Mutating a nanobody against the Tlp homolog from Eubacteriales

The target was the protein Tlp homolog from Eubacteriales.

Target sequence: MDINMKQTKNPDNRVAEEERVKTKINKTMHNAEVANEILEKTNDDLLKKRLIEKNSRRQDAVRKMKEEIDEDKT

Starting nanobody, numbered sequentially along the chain: QVQLQESGGGLEQPGGSLRLSCATSGVISYINNMGWYRQAPGKQRELVATFIFRVLIKYADFVEGRFTISRDNAKNTVYLQMNGLRPEDTAVYYCHAQRWNPGRYSFDNYWGQGTQVTVSS

Predicted starting complex, target first:
Amino acid sequence: MDINMKQTKNPDNRVAEEERVKTKINKTMHNAEVANEILEKTNDDLLKKRLIEKNSRRQDAVRKMKEEIDEDKT
Amino acid sequence: QVQLQESGGGLEQPGGSLRLSCATSGVISYINNMGWYRQAPGKQRELVATFIFRVLIKYADFVEGRFTISRDNAKNTVYLQMNGLRPEDTAVYYCHAQRWNPGRYSFDNYWGQGTQVTVSS
């Protein structure tokens, strides 16, 4: 295993941080699903616009968090 | 696992109409986008119409107001009403769903088997 400039990071801390990020990802996508369920039922156009914008931002945040996990593995 | 079953394809005359249906079964939670693509012989598969975030509708430019996407949430079914059919609409039409997979931390894409739409000249 190449233990180069990353030797200063504790492997146990990195695994714990990765699991914390994965938990955030799943919570974020759960909130997006709740919003999708509300979108299906509501007739409030302002609420629809707000929830669509929030879900777009949620997808962007999840994409970034996944890139951080994948970047640490490369 | 999302399972998609299309129906409603067939042979039609120019100017005619068809209504496509796509029933969803299996895991229906986390389905984010759902809609229709088509592929004609020798061409790439292309978007026709889709729901985004369950409620926002997007149509391809070539639809030109002739097709309408709709849904019946009680039946977990999405429809494509196709009016003003033209010979260039001849293609296999595929139902598509995009679903978040919590175990894989990614969006998965699901496709039906396709239904043939033929518009004779």

All structures and binding effects described here were computed, and none was measured.

The first mutant tried was Y30I, in CDR1; binding to the target dropped sharply, per the model. The binder's Tyr30 had rested against target His30 and Glu33, with a backbone hydrogen bond to Glu33. The isoleucine mutant could not be placed reliably on the target, so it was only a guess that a short, branched side chain made a poor substitute for the ring. The starting design remained the current lead.

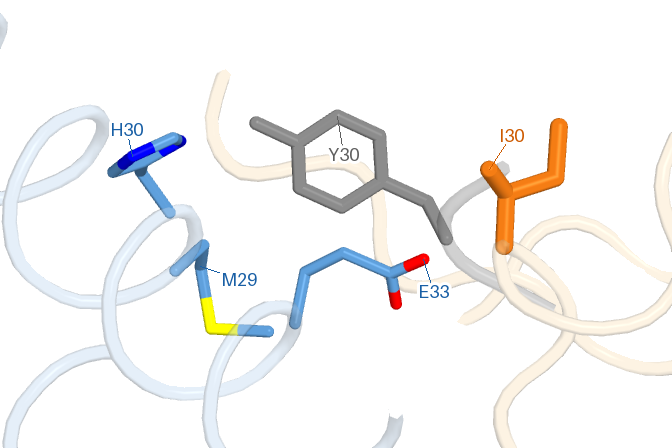
Y30I laid onto the earlier design's pose, with the old side chain in gray, the new one in orange and target Met29, His30 and Glu33 in blue. Each close-up shows one of several predicted models, with close polar atoms joined by dashes; a bond that most other predictions lack is treated as absent in the text.

Next came Q98E, in CDR3, and the predicted call was enhanced binding. Gln98 had made no consistent contact with the target, whereas the similarly sized glutamate formed a salt bridge with target Arg63, which probably explained the gain. Elsewhere, binder Leu56 reached target Ile52, binder Trp100 reached target Lys66, and binder Tyr105 hydrogen-bonded to target Asn26. Q98E was carried forward.

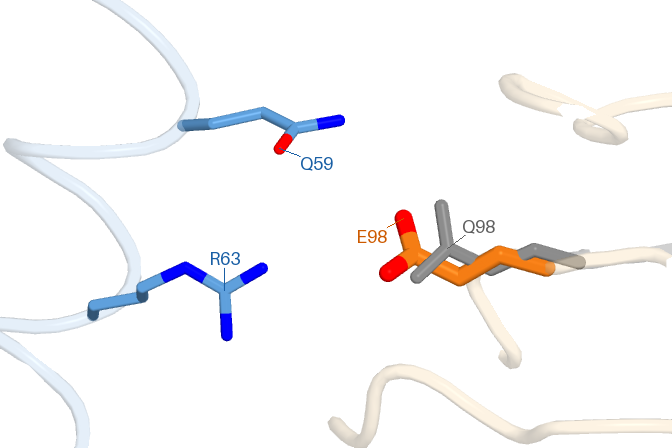
Q98E shown with target Gln59 and Arg63.

W100F, within CDR3, favored binding in the prediction. Tryptophan had touched target Ile25, Met29, Val62 and Lys66, while the smaller phenylalanine settled against Ile25, Asn26 and Met29. Binder Pro102 gained a backbone hydrogen bond to target Asn26, and binder Asn32 a hydrogen bond to target Gln59. Binder Tyr105 picked up target Ile25 but lost its hydrogen bonds to Asn26 and Lys66. The smaller ring may have let the loop sit better against the helix. W100F joined Q98E in the current lead.

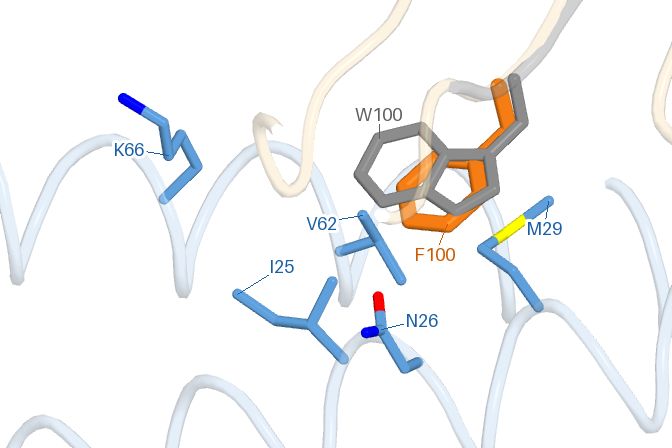
W100F shown with target Ile25, Asn26, Met29, Val62 and Lys66.

With S29R included in CDR1, the binder was expected to track the current lead closely. Serine had only grazed target Glu33. Arginine lay against it without forming a salt bridge, and binder Tyr30 lost touch with target His30, so gain and loss may have cancelled. The mutation was not kept.

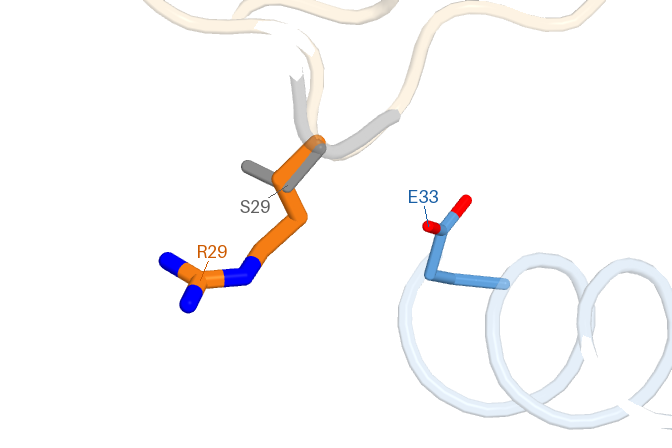
S29R shown with target Glu33.

With F53W, in CDR2, predicted binding came out stronger than for the current lead. Phenylalanine had been lying against target Asn55, Ser56 and Gln59. Tryptophan kept those contacts, extended to Met29 and Ile52, and hydrogen-bonded to Ser56. An indole offers more surface and an NH donor, which plausibly suited this partly greasy, partly polar patch. Target Gln59 also switched its hydrogen bond from binder Asn32 to binder Glu98. The current lead now carried Q98E, W100F and F53W.

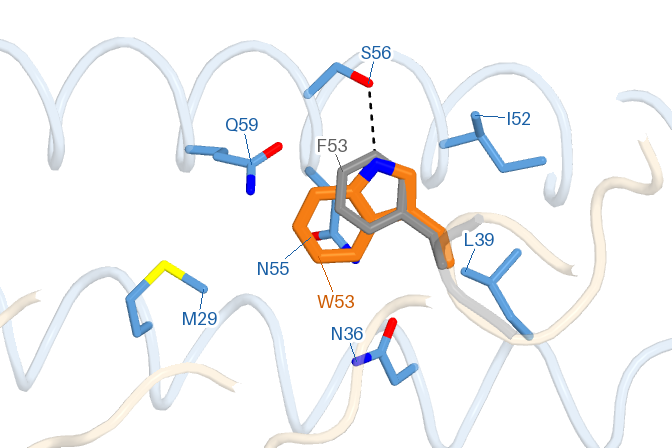
F53W shown with target Met29, Ile52, Asn55, Ser56, Gln59 and their neighbors.

Then there was F100M, which hurt modelled binding. The ring had covered target Ile25, Asn26 and Met29, but methionine shifted along the helix to Met29, Ala32 and Glu33. Binder Pro102 traded its backbone hydrogen bond to target Asn26 for contact with Met29, which binder Phe107 no longer touched. A flexible chain apparently held the loop in place less well than a flat ring, and Phe100 stayed.

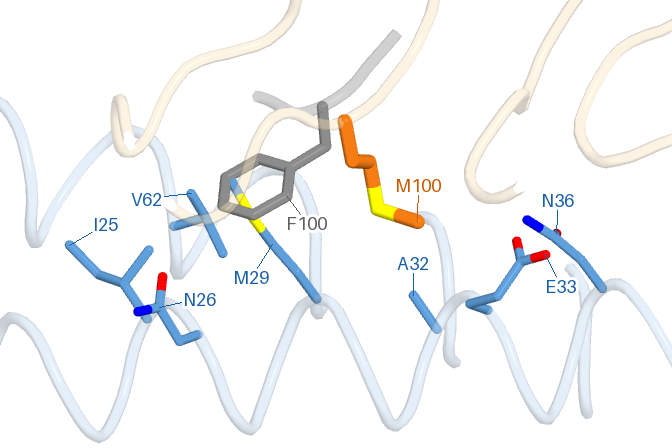
F100M shown with target Ile25, Asn26, Met29, Ala32, Glu33 and their neighbors.

Y30G was tried; computed binding fell steeply. In the current lead, Tyr30 spanned target Met29, His30 and Glu33 and made its backbone hydrogen bond to Glu33. Glycine merely brushed Glu33. The effect seemed to spread to CDR3, where binder Phe100 and Pro102 lost target Asn26 and binder Ser106 lost target Lys66. A new salt bridge from binder Arg71 to target Glu40 did not compensate, and the mutant was dropped.

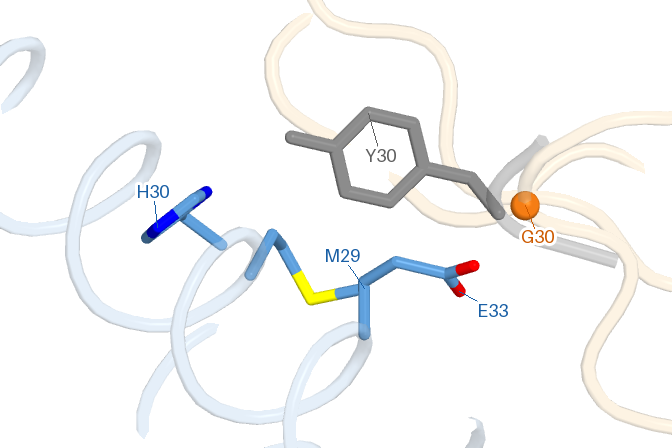
Y30G shown with target Met29, His30 and Glu33.

For S106P, in CDR3, the predicted call was greatly reduced binding. Serine had sat against target Lys66, and the mutant gave no trustworthy complex to compare. Proline restricts the backbone and removes its NH, so it may have distorted the loop that presented binder Tyr105 and Phe107. Serine was retained.

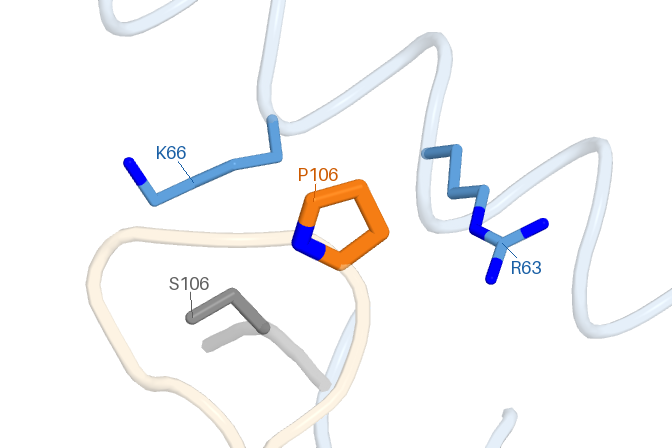
S106P laid onto the earlier design's pose, with target Arg63 and Lys66.

Y105F, within the same loop, had a roughly neutral influence on predicted binding. Phenylalanine met the same target residues as tyrosine, namely Lys22, Ile25, Asn26 and Lys66, suggesting that the hydroxyl added little at this stage. Binder Phe100 slipped off target Asn26 and binder Ser106 off target Lys66, at no evident cost. The current lead kept its tyrosine.

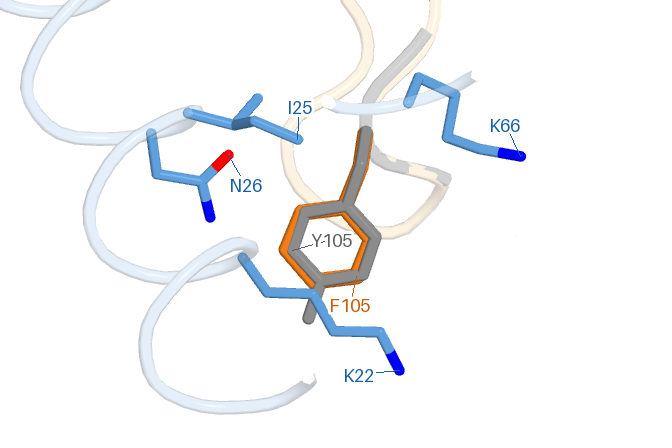
Y105F shown with target Lys22, Ile25, Asn26 and Lys66.

As long as Y105R was included, the binder was expected to underperform the current lead by a wide margin. No dependable binding geometry emerged. Tyrosine had lain against target Ile25 and Asn26 and the side of Lys22 and Lys66, so a likely problem was exchanging an aromatic ring for a positive charge near those lysines. The mutation was discarded.

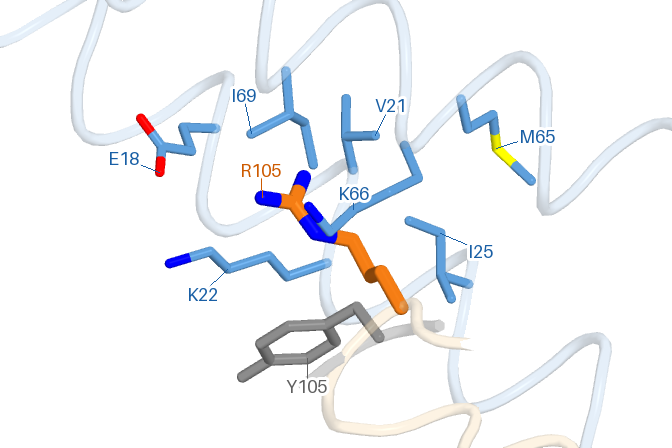
Y105R laid onto the earlier design's pose, with target residues including Lys22, Ile25, Met65 and Lys66.

With I31N, in CDR1, modelled binding came out far weaker than for the current lead. Ile31 had hardly reached target Asn36, and the mutant's placement was uncertain, so the contacts did not explain the result. Perhaps the hydrophobic side chain supported the loop from within the nanobody. Isoleucine stayed.

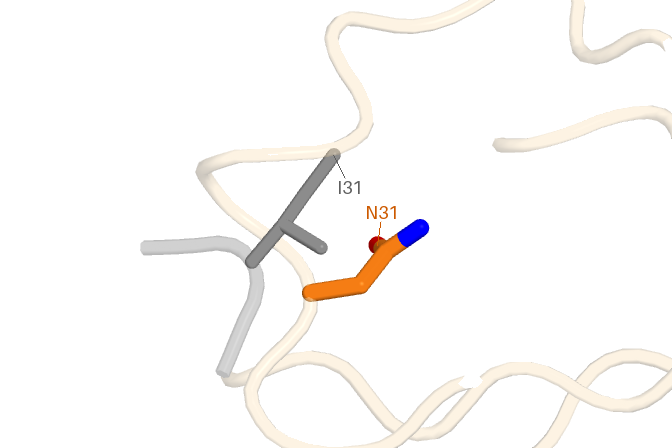
Close-up of I31N, with no target residue near enough to be drawn.

Next up was Y30D, which badly hurt predicted binding. Aspartate preserved both the contact and the backbone hydrogen bond with target Glu33, but gave up Met29 and His30 and put a negative charge beside that glutamate. Binder Phe100 and Ser106 also lost target Asn26 and Lys66, respectively. The backbone bond alone was evidently insufficient, and repulsion probably added to the cost of losing the ring. Y30D was set aside.

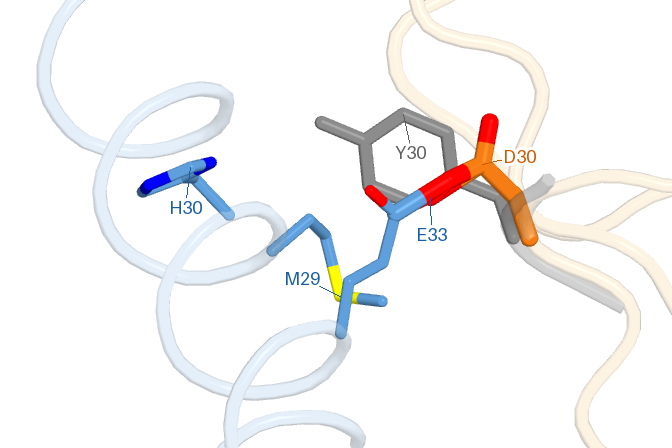
Y30D shown with target Met29, His30 and Glu33.

F100I was tried; binding dropped, per the model. Like methionine, isoleucine left target Ile25 and Asn26 and sat against Met29, Ala32 and Glu33. Binder Tyr30 also lost its contacts with target Met29 and His30 and its backbone hydrogen bond to Glu33. Hydrophobicity alone did not seem to be enough at this position, and phenylalanine was kept.

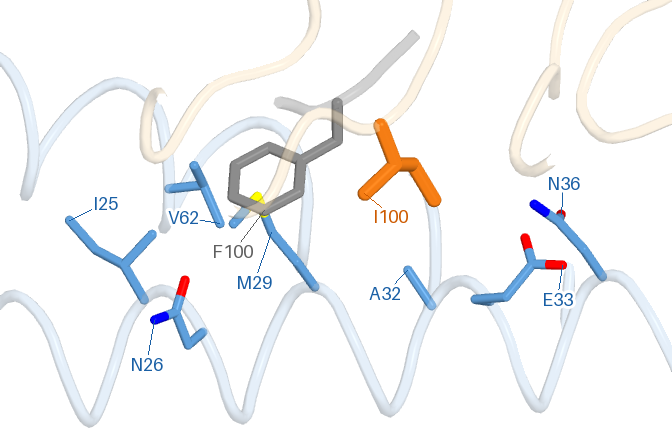
F100I shown with target Ile25, Asn26, Met29, Ala32, Glu33 and their neighbors.

For V55F, in CDR2, the predicted call was reduced binding. Valine had nestled against target Leu39 and Ile52. Phenylalanine kept Ile52 but exchanged Leu39 for Lys48, as though the ring were too large for that hydrophobic spot. The contacts of binder Phe100 with target Asn26 and binder Ser106 with target Lys66 also disappeared. Valine remained.

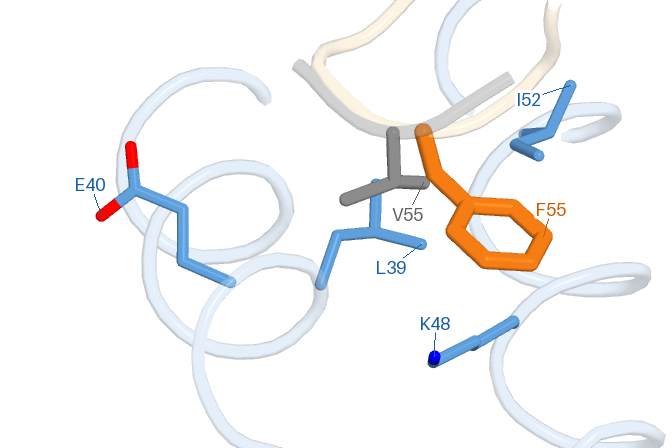
V55F shown with target Leu39, Glu40, Lys48 and Ile52.

Y30T, within CDR1, strongly disfavored binding in the prediction. Where tyrosine had covered target Met29, His30 and Glu33, threonine made no lasting contact. Binder Asn32 lost its hydrogen bond to target Asn36, and binder Trp53 gained target Ala32 while losing Ile52 and its hydrogen bond to Ser56. This suggested that the tyrosine helped seat the neighboring loop too. The mutation was not adopted.

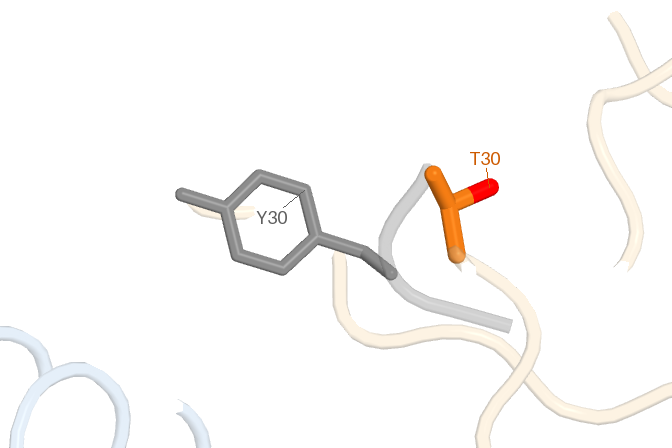
Y30T with the old binder laid onto the new pose and no target residue near enough to be drawn.

With Y30K included, the binder was expected to fall far short of the current lead. Lysine might have paired with target Glu33, but it only skimmed that residue and replaced none of the ring's contacts with Met29 and His30. Binder Phe100 also lost target Asn26. A complementary charge seemed no substitute for aromatic surface, so Tyr30 stayed.

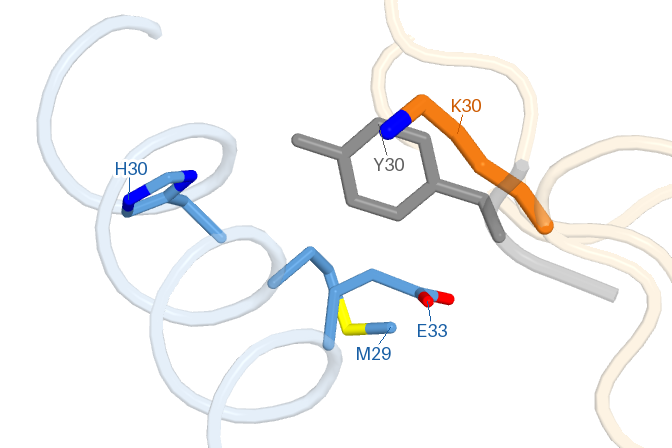
Y30K shown with target Met29, His30 and Glu33.

With R54G, in CDR2, computed binding came out much weaker than for the current lead. Arginine had formed salt bridges with target Glu33 and Glu40 and leaned on Asn36, while glycine held on to none of them. Binder Asn32 moved its hydrogen bond from target Asn36 to Gln59, and binder Trp53 lost target Ile52 and its bond to Ser56. The long, positive side chain probably anchored CDR2 on this acidic stretch, and it was retained.

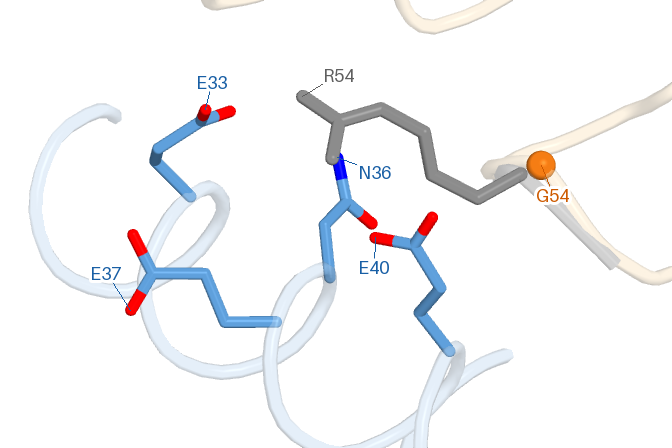
R54G shown with target Glu33, Asn36, Glu37 and Glu40.

Then there was L56H, also in CDR2, which left predicted binding essentially unchanged. Histidine touched target Ile52 just as leucine had, and no other contacts shifted. The position seemed to tolerate a more polar side chain of similar bulk, but the current lead kept leucine.

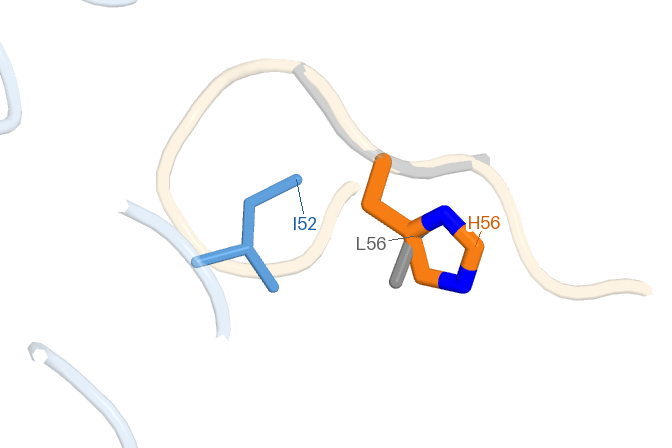
L56H shown with target Ile52.

S29I was tried; binding fell, according to the model. Isoleucine pressed against target Glu33, which serine had only grazed, while binder Tyr30 lost target His30. Arginine had made the same trade without a penalty, so these contacts did not explain the difference. Serine stayed.

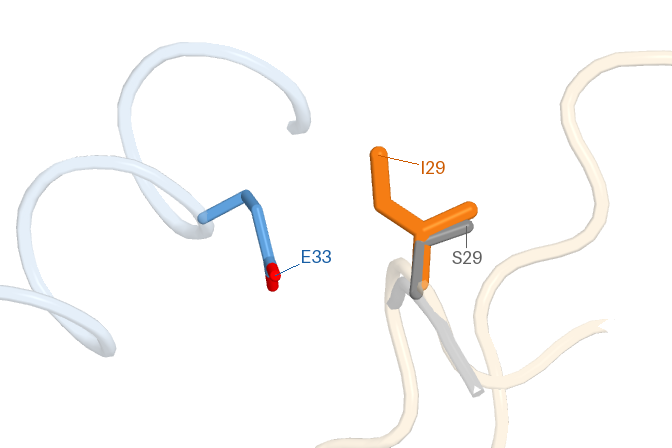
S29I shown with target Glu33.

The best design overall carried F53W, Q98E and W100F. It was predicted to bind far better than the starting nanobody, and its interface was modelled with confidence.

Final sequence: QVQLQESGGGLEQPGGSLRLSCATSGVISYINNMGWYRQAPGKQRELVATFIWRVLIKYADFVEGRFTISRDNAKNTVYLQMNGLRPEDTAVYYCHAERFNPGRYSFDNYWGQGTQVTVSS

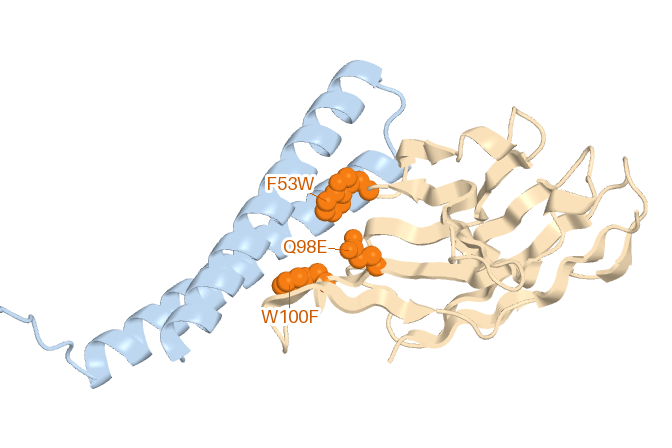
The whole final complex, with the target in pale blue, the binder in pale orange and the side chains that differ from the start as orange spheres.

Taken together, the predictions favored aromatic side chains laid against the target's helices, especially around target Met29, supported by matched charges. The binder did best with tyrosine at position 30, over target Met29, His30 and Glu33, and tryptophan at 53, reaching from target Met29 to Ile52 and bonding to Ser56. Phenylalanine suited binder position 100, against target Ile25, Asn26 and Met29, and either tyrosine or phenylalanine served at 105. The favored charges were binder Arg54 facing target Glu33 and Glu40, and binder Glu98 facing target Arg63. A compact valine at binder position 55 suited target Leu39 and Ile52. Binder Asn32, Pro102 and Phe107 also contacted the target but were never varied.

The predictions argued against replacing binder Tyr30 with small, branched or charged residues, removing the Arg54 side chain, or putting arginine at 105. They also strongly disfavored proline at 106 and asparagine at 31, possibly because of loop shape. Smaller penalties came with methionine or isoleucine at 100, phenylalanine at 55 and isoleucine at 29. Ring size had to be judged site by site: going up to tryptophan improved predicted binding at 53, while coming down from it did so at 100.